Substitutions in an antibody Fv modelled against a FeoC domain-containing protein

The target was the transcriptional regulator HTH-type FeoC domain-containing protein from Pseudomonadota.

Target sequence: MILSELRNYLQDKRRVTLNDLVLHFHVDANALRGMLGKWISKGKVRISPAGSNCGSSCCKCDPLLTEIYEWVD

Starting Fv, numbered sequentially along each chain: VH: EVQLVQSGAEVKKPGESLKISCKGSGYTFTSHHIGWVRQMPGKGLEWMGIIVPKYGRTRYSPSFQGQVTISADKSITTAYLQWSSLKASDTAMYYCARLDIGTTYTIDYWGQGTLVTVSS VL: DIVMTQTPLSSPVTLGQPASISCRSSQSLVHSEGYSLLSWLQQRPGQPPRLLIYKASNRDSGVPDRFSGSGAGTDFTLKISRVEAEDVGVYYCMQLIKHPYTFGGGTKVEIK

The predicted pose of the binder on its target:
Amino acid sequence: MILSELRNYLQDKRRVTLNDLVLHFHVDANALRGMLGKWISKGKVRISPAGSNCGSSCCKCDPLLTEIYEWVD
Amino acid sequence: EVQLVQSGAEVKKPGESLKISCKGSGYTFTSHHIGWVRQMPGKGLEWMGIIVPKYGRTRYSPSFQGQVTISADKSITTAYLQWSSLKASDTAMYYCARLDIGTTYTIDYWGQGTLVTVSS
Amino acid sequence: DIVMTQTPLSSPVTLGQPASISCRSSQSLVHSEGYSLLSWLQQRPGQPPRLLIYKASNRDSGVPDRFSGSGAGTDFTLKISRVEAEDVGVYYCMQLIKHPYTFGGGTKVEIK
């Protein structure tokens, strides 16, 4: 089941961007956000908001690259 | 030793179907992604799409969406690229490629290529 | 899709002289851990592509140290410090930060 494998991957990596999850699973980003929501509601995962520190004046920050999910022990 | 061994060259007519293969060996097949790359005669490299064999998940570049099917059979460690109806413009070399996502984030091994020739 | 623009299209070089190939991306290739997911590939005549450089600057195993990669973000360079006859071929940059993965148009290195 992809949901349990998502949990296992996040437990192992501890801290990942949404893009890392897309690259590993090749699942749509919104579907991943939905799956992660289950763990967030249980207090097992937390999200950092998309940052404003893109680092460039021509920055077109893709939320996939700046949304960070962390596993909470 | 990691190897990706592709099926042999094909000569086909427009409208025919075709399925070419890429057999991986020397590693745990489900630990890596497999991509397909097209190279038309005298042209550069084009990314076609990817399969995640562990989950059977596929993604395609937009220009190949609906034009080909990527699949895999984990039990024989083989990925496939398939056309239901070939066109003359499908004449090209096709490579499979193994991706090392999570470590180097790159293609670390390439198949030898399968030449597909489609002519009337 | 991320567009990868390579220059020059062709690079004729005298044996023993340096070659430099530029690659630009339409979007940042920076991974969250700070490295850029840009690879350089070599395709010798009649052969499949071969990995040279990954993460912008890391040489793959067995790649001679006359090959070096540099750059970050959107601007990248592959250098060959002293071109040898075996270096003839087409070189591609490739981004691996976002699917669909995309290649540069290629640079043909040849001996003049």

All structures and outcomes described here were predicted by computation, and none was checked by experiment.

The first variant combined heavy Y55R, I101E and Y105E. Heavy Tyr55 had rested against target Ile2, Glu5 and Phe25, and heavy Ile101 and Tyr105 against target Leu23. Predicted affinity fell sharply, so the starting Fv remained the working design. The variant could not be placed reliably, but three charged side chains were probably poor partners for these largely nonpolar surfaces.

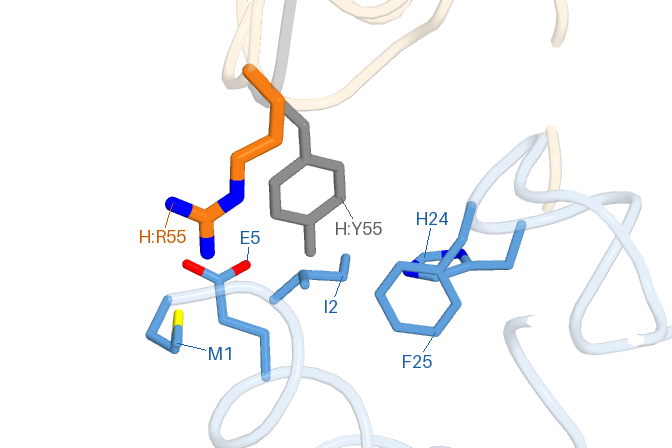
Heavy Y55R laid onto the earlier pose near target Ile2, Glu5 and Phe25, with the old side chain gray, the new one orange and target residues blue. Each close-up shows one of several predicted models, with close polar atoms joined by dashes; the discussion ignores those that don't recur across predictions.

Heavy I101P alone replaced the isoleucine that lay against target Leu23. Predicted affinity was essentially unchanged, and the substitution was not kept. The proline only grazed target His24, suggesting that the isoleucine's contact was dispensable.

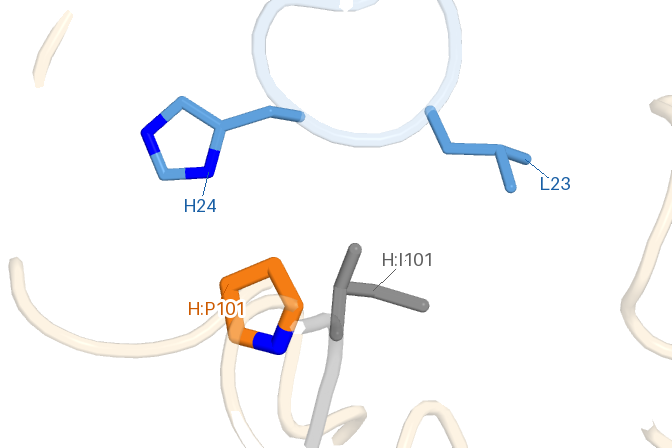
Heavy I101P beside target Leu23 and His24.

Heavy I50L, I101L and G102D were made together. The two isoleucines had contacted target His26 and Leu23, respectively, and the glycine had brushed target Lys13. This time predicted affinity fell, and the variant was set aside. No dependable binding geometry emerged to show which change was responsible.

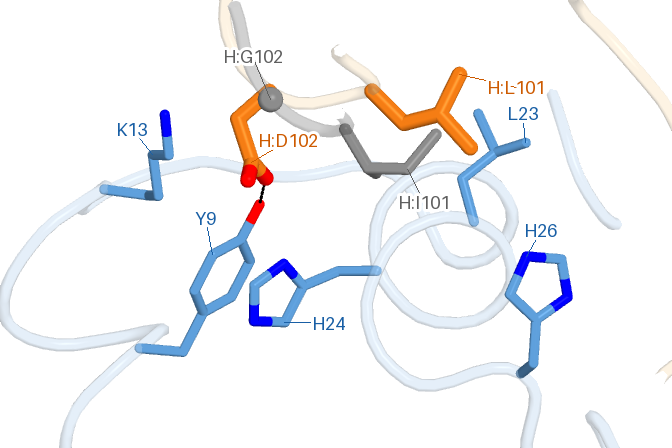
Heavy G102D and I101L near target Lys13, Leu23 and His24.

The next variant carried heavy V52T and R57F with light H99T. All three original residues had touched target His26, and the arginine also reached target Val27. Predicted affinity rose, and this became the working design. Heavy Phe57 lay against target Ile2 and Val27, while both threonines made only glancing contacts. Heavy Ile101 gained a backbone hydrogen bond to target His24, although heavy Arg59 lost its hydrogen bond to target His26. A phenyl ring plausibly suited the two aliphatic target residues better than a charged arginine, but its effect was not isolated.

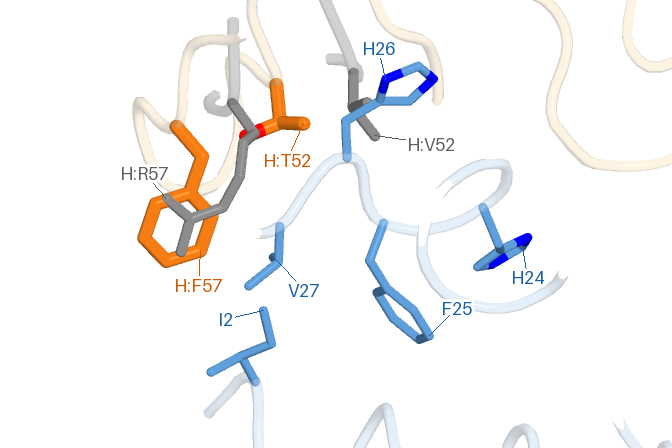
Heavy R57F and V52T with target Ile2, Phe25, His26 and Val27.

Heavy I101P was then made in this new background, where the isoleucine touched target His24 and bonded to it through the backbone. Predicted affinity held about level, and the working design was retained. Proline again made only marginal contact with target His24, and neighbouring contacts rearranged without evident net benefit.

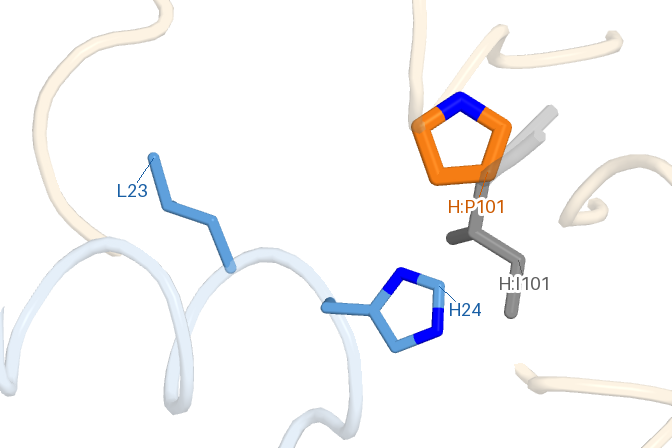
Heavy I101P with target Leu23 and His24.

Heavy P53I, I101P and G102D were combined with light L96N. Of the old residues, heavy Ile101 engaged target His24, light Leu96 skimmed target Leu23, and the others had no persistent contact. A rise in predicted affinity followed, and all four substitutions were carried forward. Light Asn96 still only skimmed target Leu23, and none of the new heavy residues held a contact. However, the pose shifted, bringing heavy Thr52 against target Phe25 and His26 and letting heavy His33 hydrogen-bond to the backbone of target Leu23. The benefit may have come indirectly from altered loop shape.

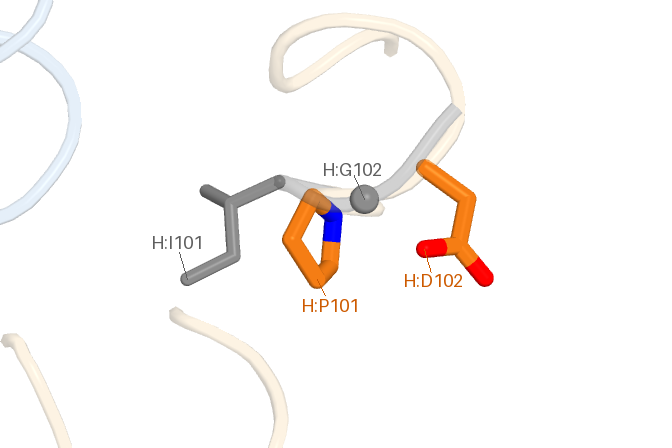
Heavy I101P and G102D, with the old binder laid onto the new pose.

Another variant joined heavy Y55V and F57L to light S32Q. Heavy Tyr55 had contacted target Glu5, His24 and Phe25, with a hydrogen bond to the histidine. Heavy Phe57 had covered target Ile2 and Val27, and light Ser32 had just reached target Thr17 and Asp20. Predicted affinity fell steeply, and the changes were discarded. The modelled arrangement was uncertain, but smaller aliphatic residues may have failed to cover the surface left by two aromatic rings.

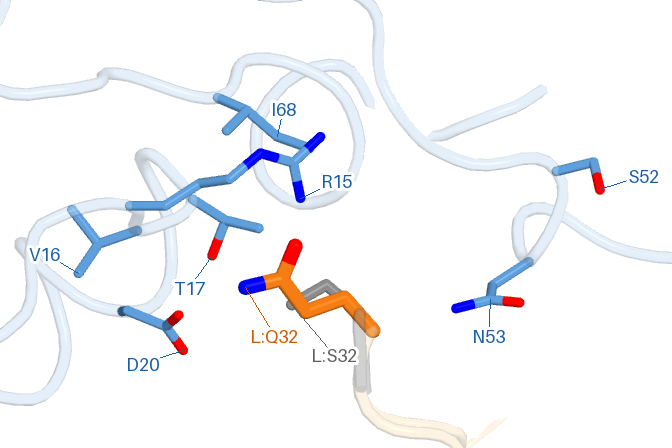
Light S32Q near target Thr17, Asp20 and Asn53.

The single substitution heavy D100I altered a CDR-H3 residue with no lasting target contact. Predicted affinity rose, making this the working design. The isoleucine did not engage the target either, but heavy Pro101 gained a backbone hydrogen bond to target His24, and heavy Asp102 settled against target Lys13 in a salt bridge. Heavy His33 lost its bond to target Leu23, and heavy Tyr105 its contacts with target His24. The substitution probably helped by repositioning its neighbours in the loop.

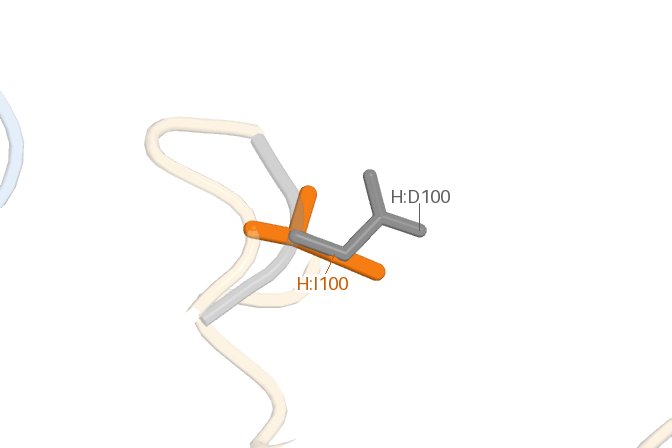
The old and new side chains of heavy D100I.

Heavy I50H and Y55S were tested with light S32L. Heavy Ile50 had lain against target His26, heavy Tyr55 had engaged target Glu5, His24 and Phe25, and the backbone of light Ser32 had bonded to target Asn53. There was a large fall in predicted affinity, and nothing was retained. No trustworthy pose was obtained, though serine was probably too small to replace the tyrosine's packing.

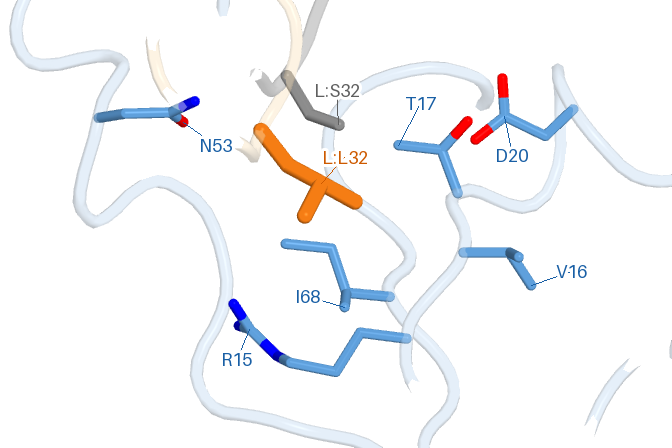
Light S32L near target Thr17, Asp20 and Asn53.

Heavy K54R, R59G and P101S changed, respectively, a lysine paired with target Glu5, an arginine lying against target His26 and a proline whose backbone bonded to target His24. Predicted affinity fell markedly, and the variant was dropped. Heavy Arg54 preserved the salt bridge, but the glycine and serine made no stable contacts, and heavy Asp102 no longer nestled against target Lys13. Lost packing and a more flexible CDR-H3 could both have contributed.

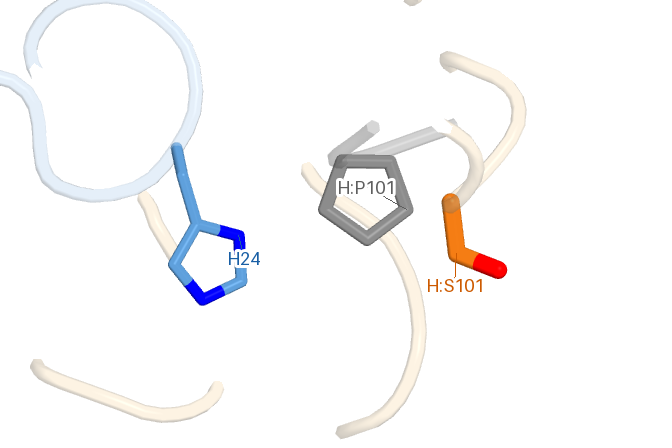
Heavy P101S beside target His24.

Heavy F57L, D102A and Y105R came next, together with light I97L. Heavy Phe57 had covered target Ile2 and Val27, heavy Asp102 had paired with target Lys13, and heavy Tyr105 had touched target Leu23 while bonding to target Asp20. Light Ile97 had contacted target Asn19 and Leu65. The set was rejected after predicted affinity fell sharply. Its contacts could not be assigned with confidence, but removing two rings and a salt bridge was a likely cause.

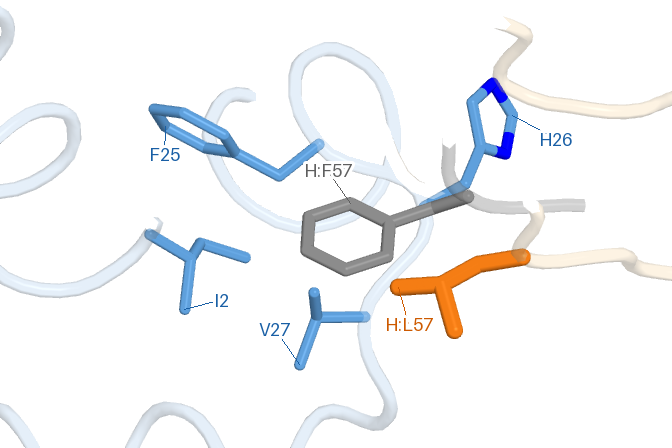
Heavy F57L with target Ile2, Phe25 and Val27.

Heavy F57R and light N96L and T99H restored three starting residues, alongside heavy P101V. The phenylalanine had contacted target Ile2 and Val27, and the proline target His24. Both light residues had grazed target Leu23, and the threonine also target His26. Predicted affinity fell far below that of the working design, which was kept. Heavy Arg57 reached target Val27 but not Ile2, heavy Val101 lacked the backbone hydrogen bond, and the restored light residues made little or no contact. This was consistent with the nonpolar patch preferring phenylalanine.

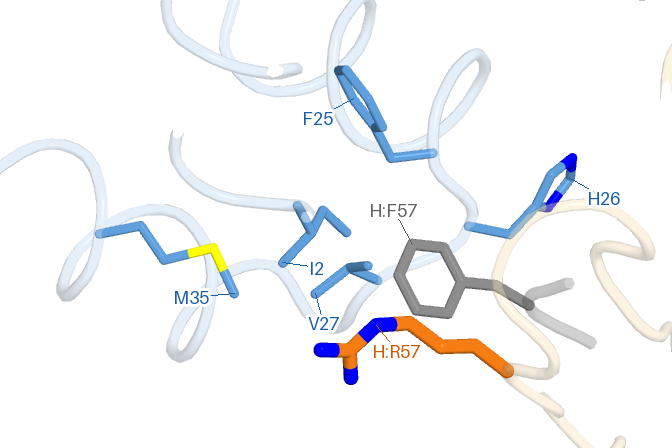
Heavy F57R with target Ile2, Val27 and Met35.

In heavy T52V and D102H with light T99H, the residues replaced were a threonine against target Phe25 and His26, the aspartate paired with target Lys13, and a threonine brushing target Leu23 and His26. Predicted affinity fell greatly, and the variant was not adopted. Its placement was unreliable, although histidine would not be expected to supply the negative charge that had complemented the lysine.

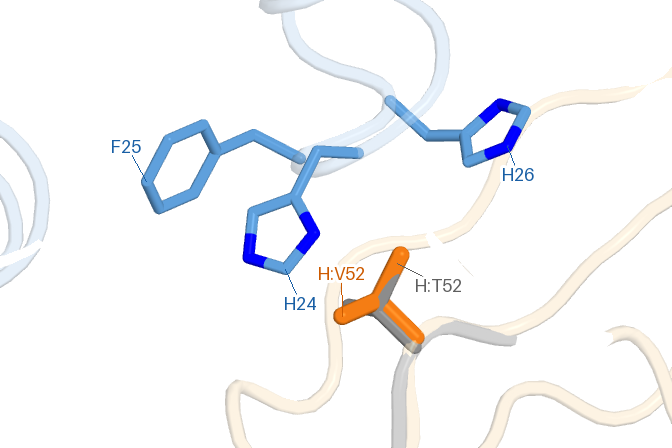
Heavy T52V laid onto the earlier pose near target His24, Phe25 and His26.

Heavy F57Y, L99I and P101L were combined with light K98L. Heavy Phe57 had met target Ile2 and Val27, heavy Leu99 had no regular partner, heavy Pro101 had bonded to target His24, and light Lys98 had formed a salt bridge with target Asp62. A steep fall in predicted affinity left the working design in place. Heavy Tyr57 kept the phenylalanine's partners, heavy Ile99 stayed out of contact, and light Leu98 lay against target Asp62, Leu64 and Leu65. Heavy Leu101 scarcely reached target His24, however, and the CDR-H3 links to target Lys13 and Asp20 disappeared. Added packing apparently did not make up for the lost polar interactions.

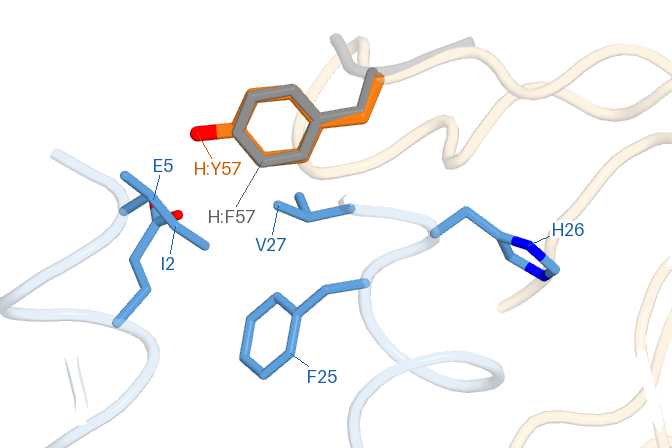
Heavy F57Y with target Ile2, Glu5 and Val27.

Heavy H33A, Y55R and R59L replaced a histidine bonded to the backbone of target His24, the tyrosine against target Glu5, His24 and Phe25, and an arginine against target His26. Predicted affinity fell substantially, and none was carried forward. Heavy Arg55 paired with target Glu5 and touched target Phe25, and heavy Leu59 still met target His26. Yet heavy positions 33, 55 and 101 all lost their hydrogen bonds to target His24, which probably outweighed the new salt bridge.

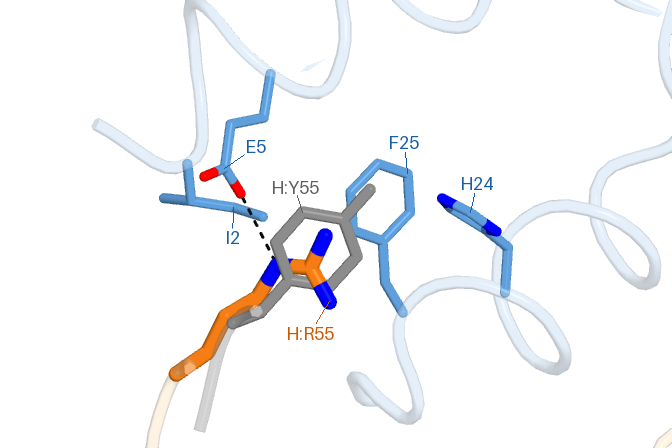
Heavy Y55R with target Glu5, His24 and Phe25.

Heavy F57Y, P101L and D102T altered the residues contacting target Ile2 and Val27, target His24 and target Lys13, respectively. This variant was discarded when predicted affinity fell sharply. The tyrosine maintained both nonpolar contacts, but the leucine only brushed target His24 and the threonine found no partner. Heavy Tyr105 also lost its bond to target Asp20. The contacts pointed to a disengaged CDR-H3, although a cost from the added hydroxyl at heavy position 57 could not be excluded.

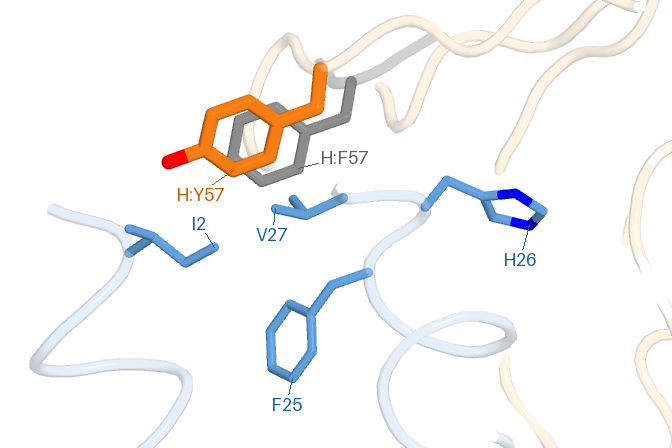
Heavy F57Y with target Ile2, Phe25 and Val27.

Heavy F57Y and P101L were also made with heavy Y105P and light K98M. The first two positions had contacted target Ile2, Val27 and His24, heavy Tyr105 had engaged target Asp20 and Leu23, and light Lys98 had paired with target Asp62. Predicted affinity fell by a wide margin, and the working design stood. All four new residues touched the target, but proline could not supply the tyrosine's hydrogen bond, nor methionine the lysine's charge. Heavy Lys54 also lost its salt bridge to target Glu5. Packing alone again seemed insufficient.

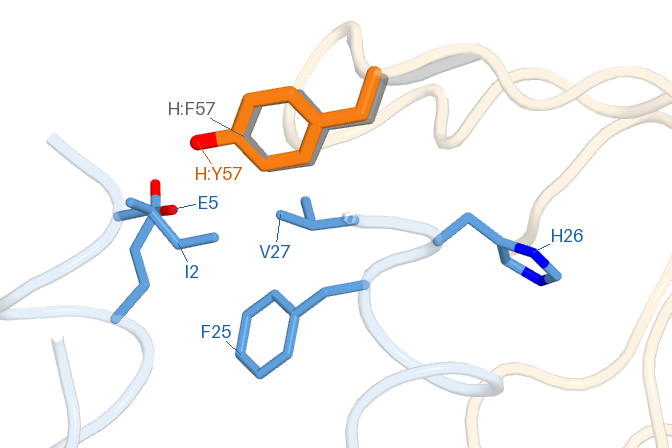
Heavy F57Y with target Ile2, Glu5, Phe25 and Val27.

The best design overall was the one completed by heavy D100I. It also carried heavy V52T, P53I, R57F, I101P and G102D, and light L96N and H99T. Its predicted affinity was far above that of the starting Fv, and its interface was modelled with moderate confidence.

Final sequence: VH: EVQLVQSGAEVKKPGESLKISCKGSGYTFTSHHIGWVRQMPGKGLEWMGIITIKYGFTRYSPSFQGQVTISADKSITTAYLQWSSLKASDTAMYYCARLIPDTTYTIDYWGQGTLVTVSS VL: DIVMTQTPLSSPVTLGQPASISCRSSQSLVHSEGYSLLSWLQQRPGQPPRLLIYKASNRDSGVPDRFSGSGAGTDFTLKISRVEAEDVGVYYCMQNIKTPYTFGGGTKVEIK

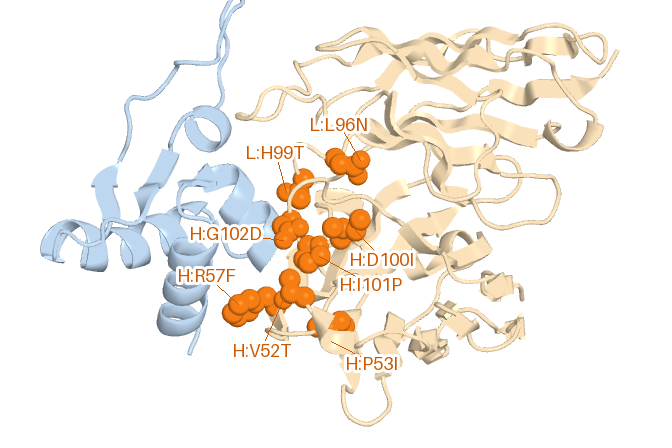
The final complex, with the target pale blue, the binder pale orange and side chains that differ from the start as orange spheres.

Taken together, the predictions favored a binder that covered target Leu23 through Val27 and surrounded that stretch with polar contacts. They favored phenylalanine at heavy 57 over target Ile2 and Val27, and tyrosines at heavy 55 and 105, each providing both a ring for packing and a hydrogen bond. Heavy Ile50, Thr52 and Arg59 flanked target His26, while heavy His33 and the backbone of heavy Pro101 bonded to target His24. Complementary charges lay around this core, with heavy Lys54 facing target Glu5, heavy Asp102 facing target Lys13 and light Lys98 facing target Asp62. Light His31, Ile97 and Tyr101 added contacts with target Asp20, Asn19 and Leu23, respectively.

The only gain traced to a single substitution came from isoleucine in place of aspartate at heavy 100, which appeared to support the contacting loop. The other preferences were inferred from modelled contacts and combined substitutions, and were less certain. With that caveat, the predictions argued against exchanging the aromatic residues for small or charged ones, trading salt bridges for nonpolar contact, or disturbing the CDR-H3 arrangement that reached target Lys13, Asp20 and His24.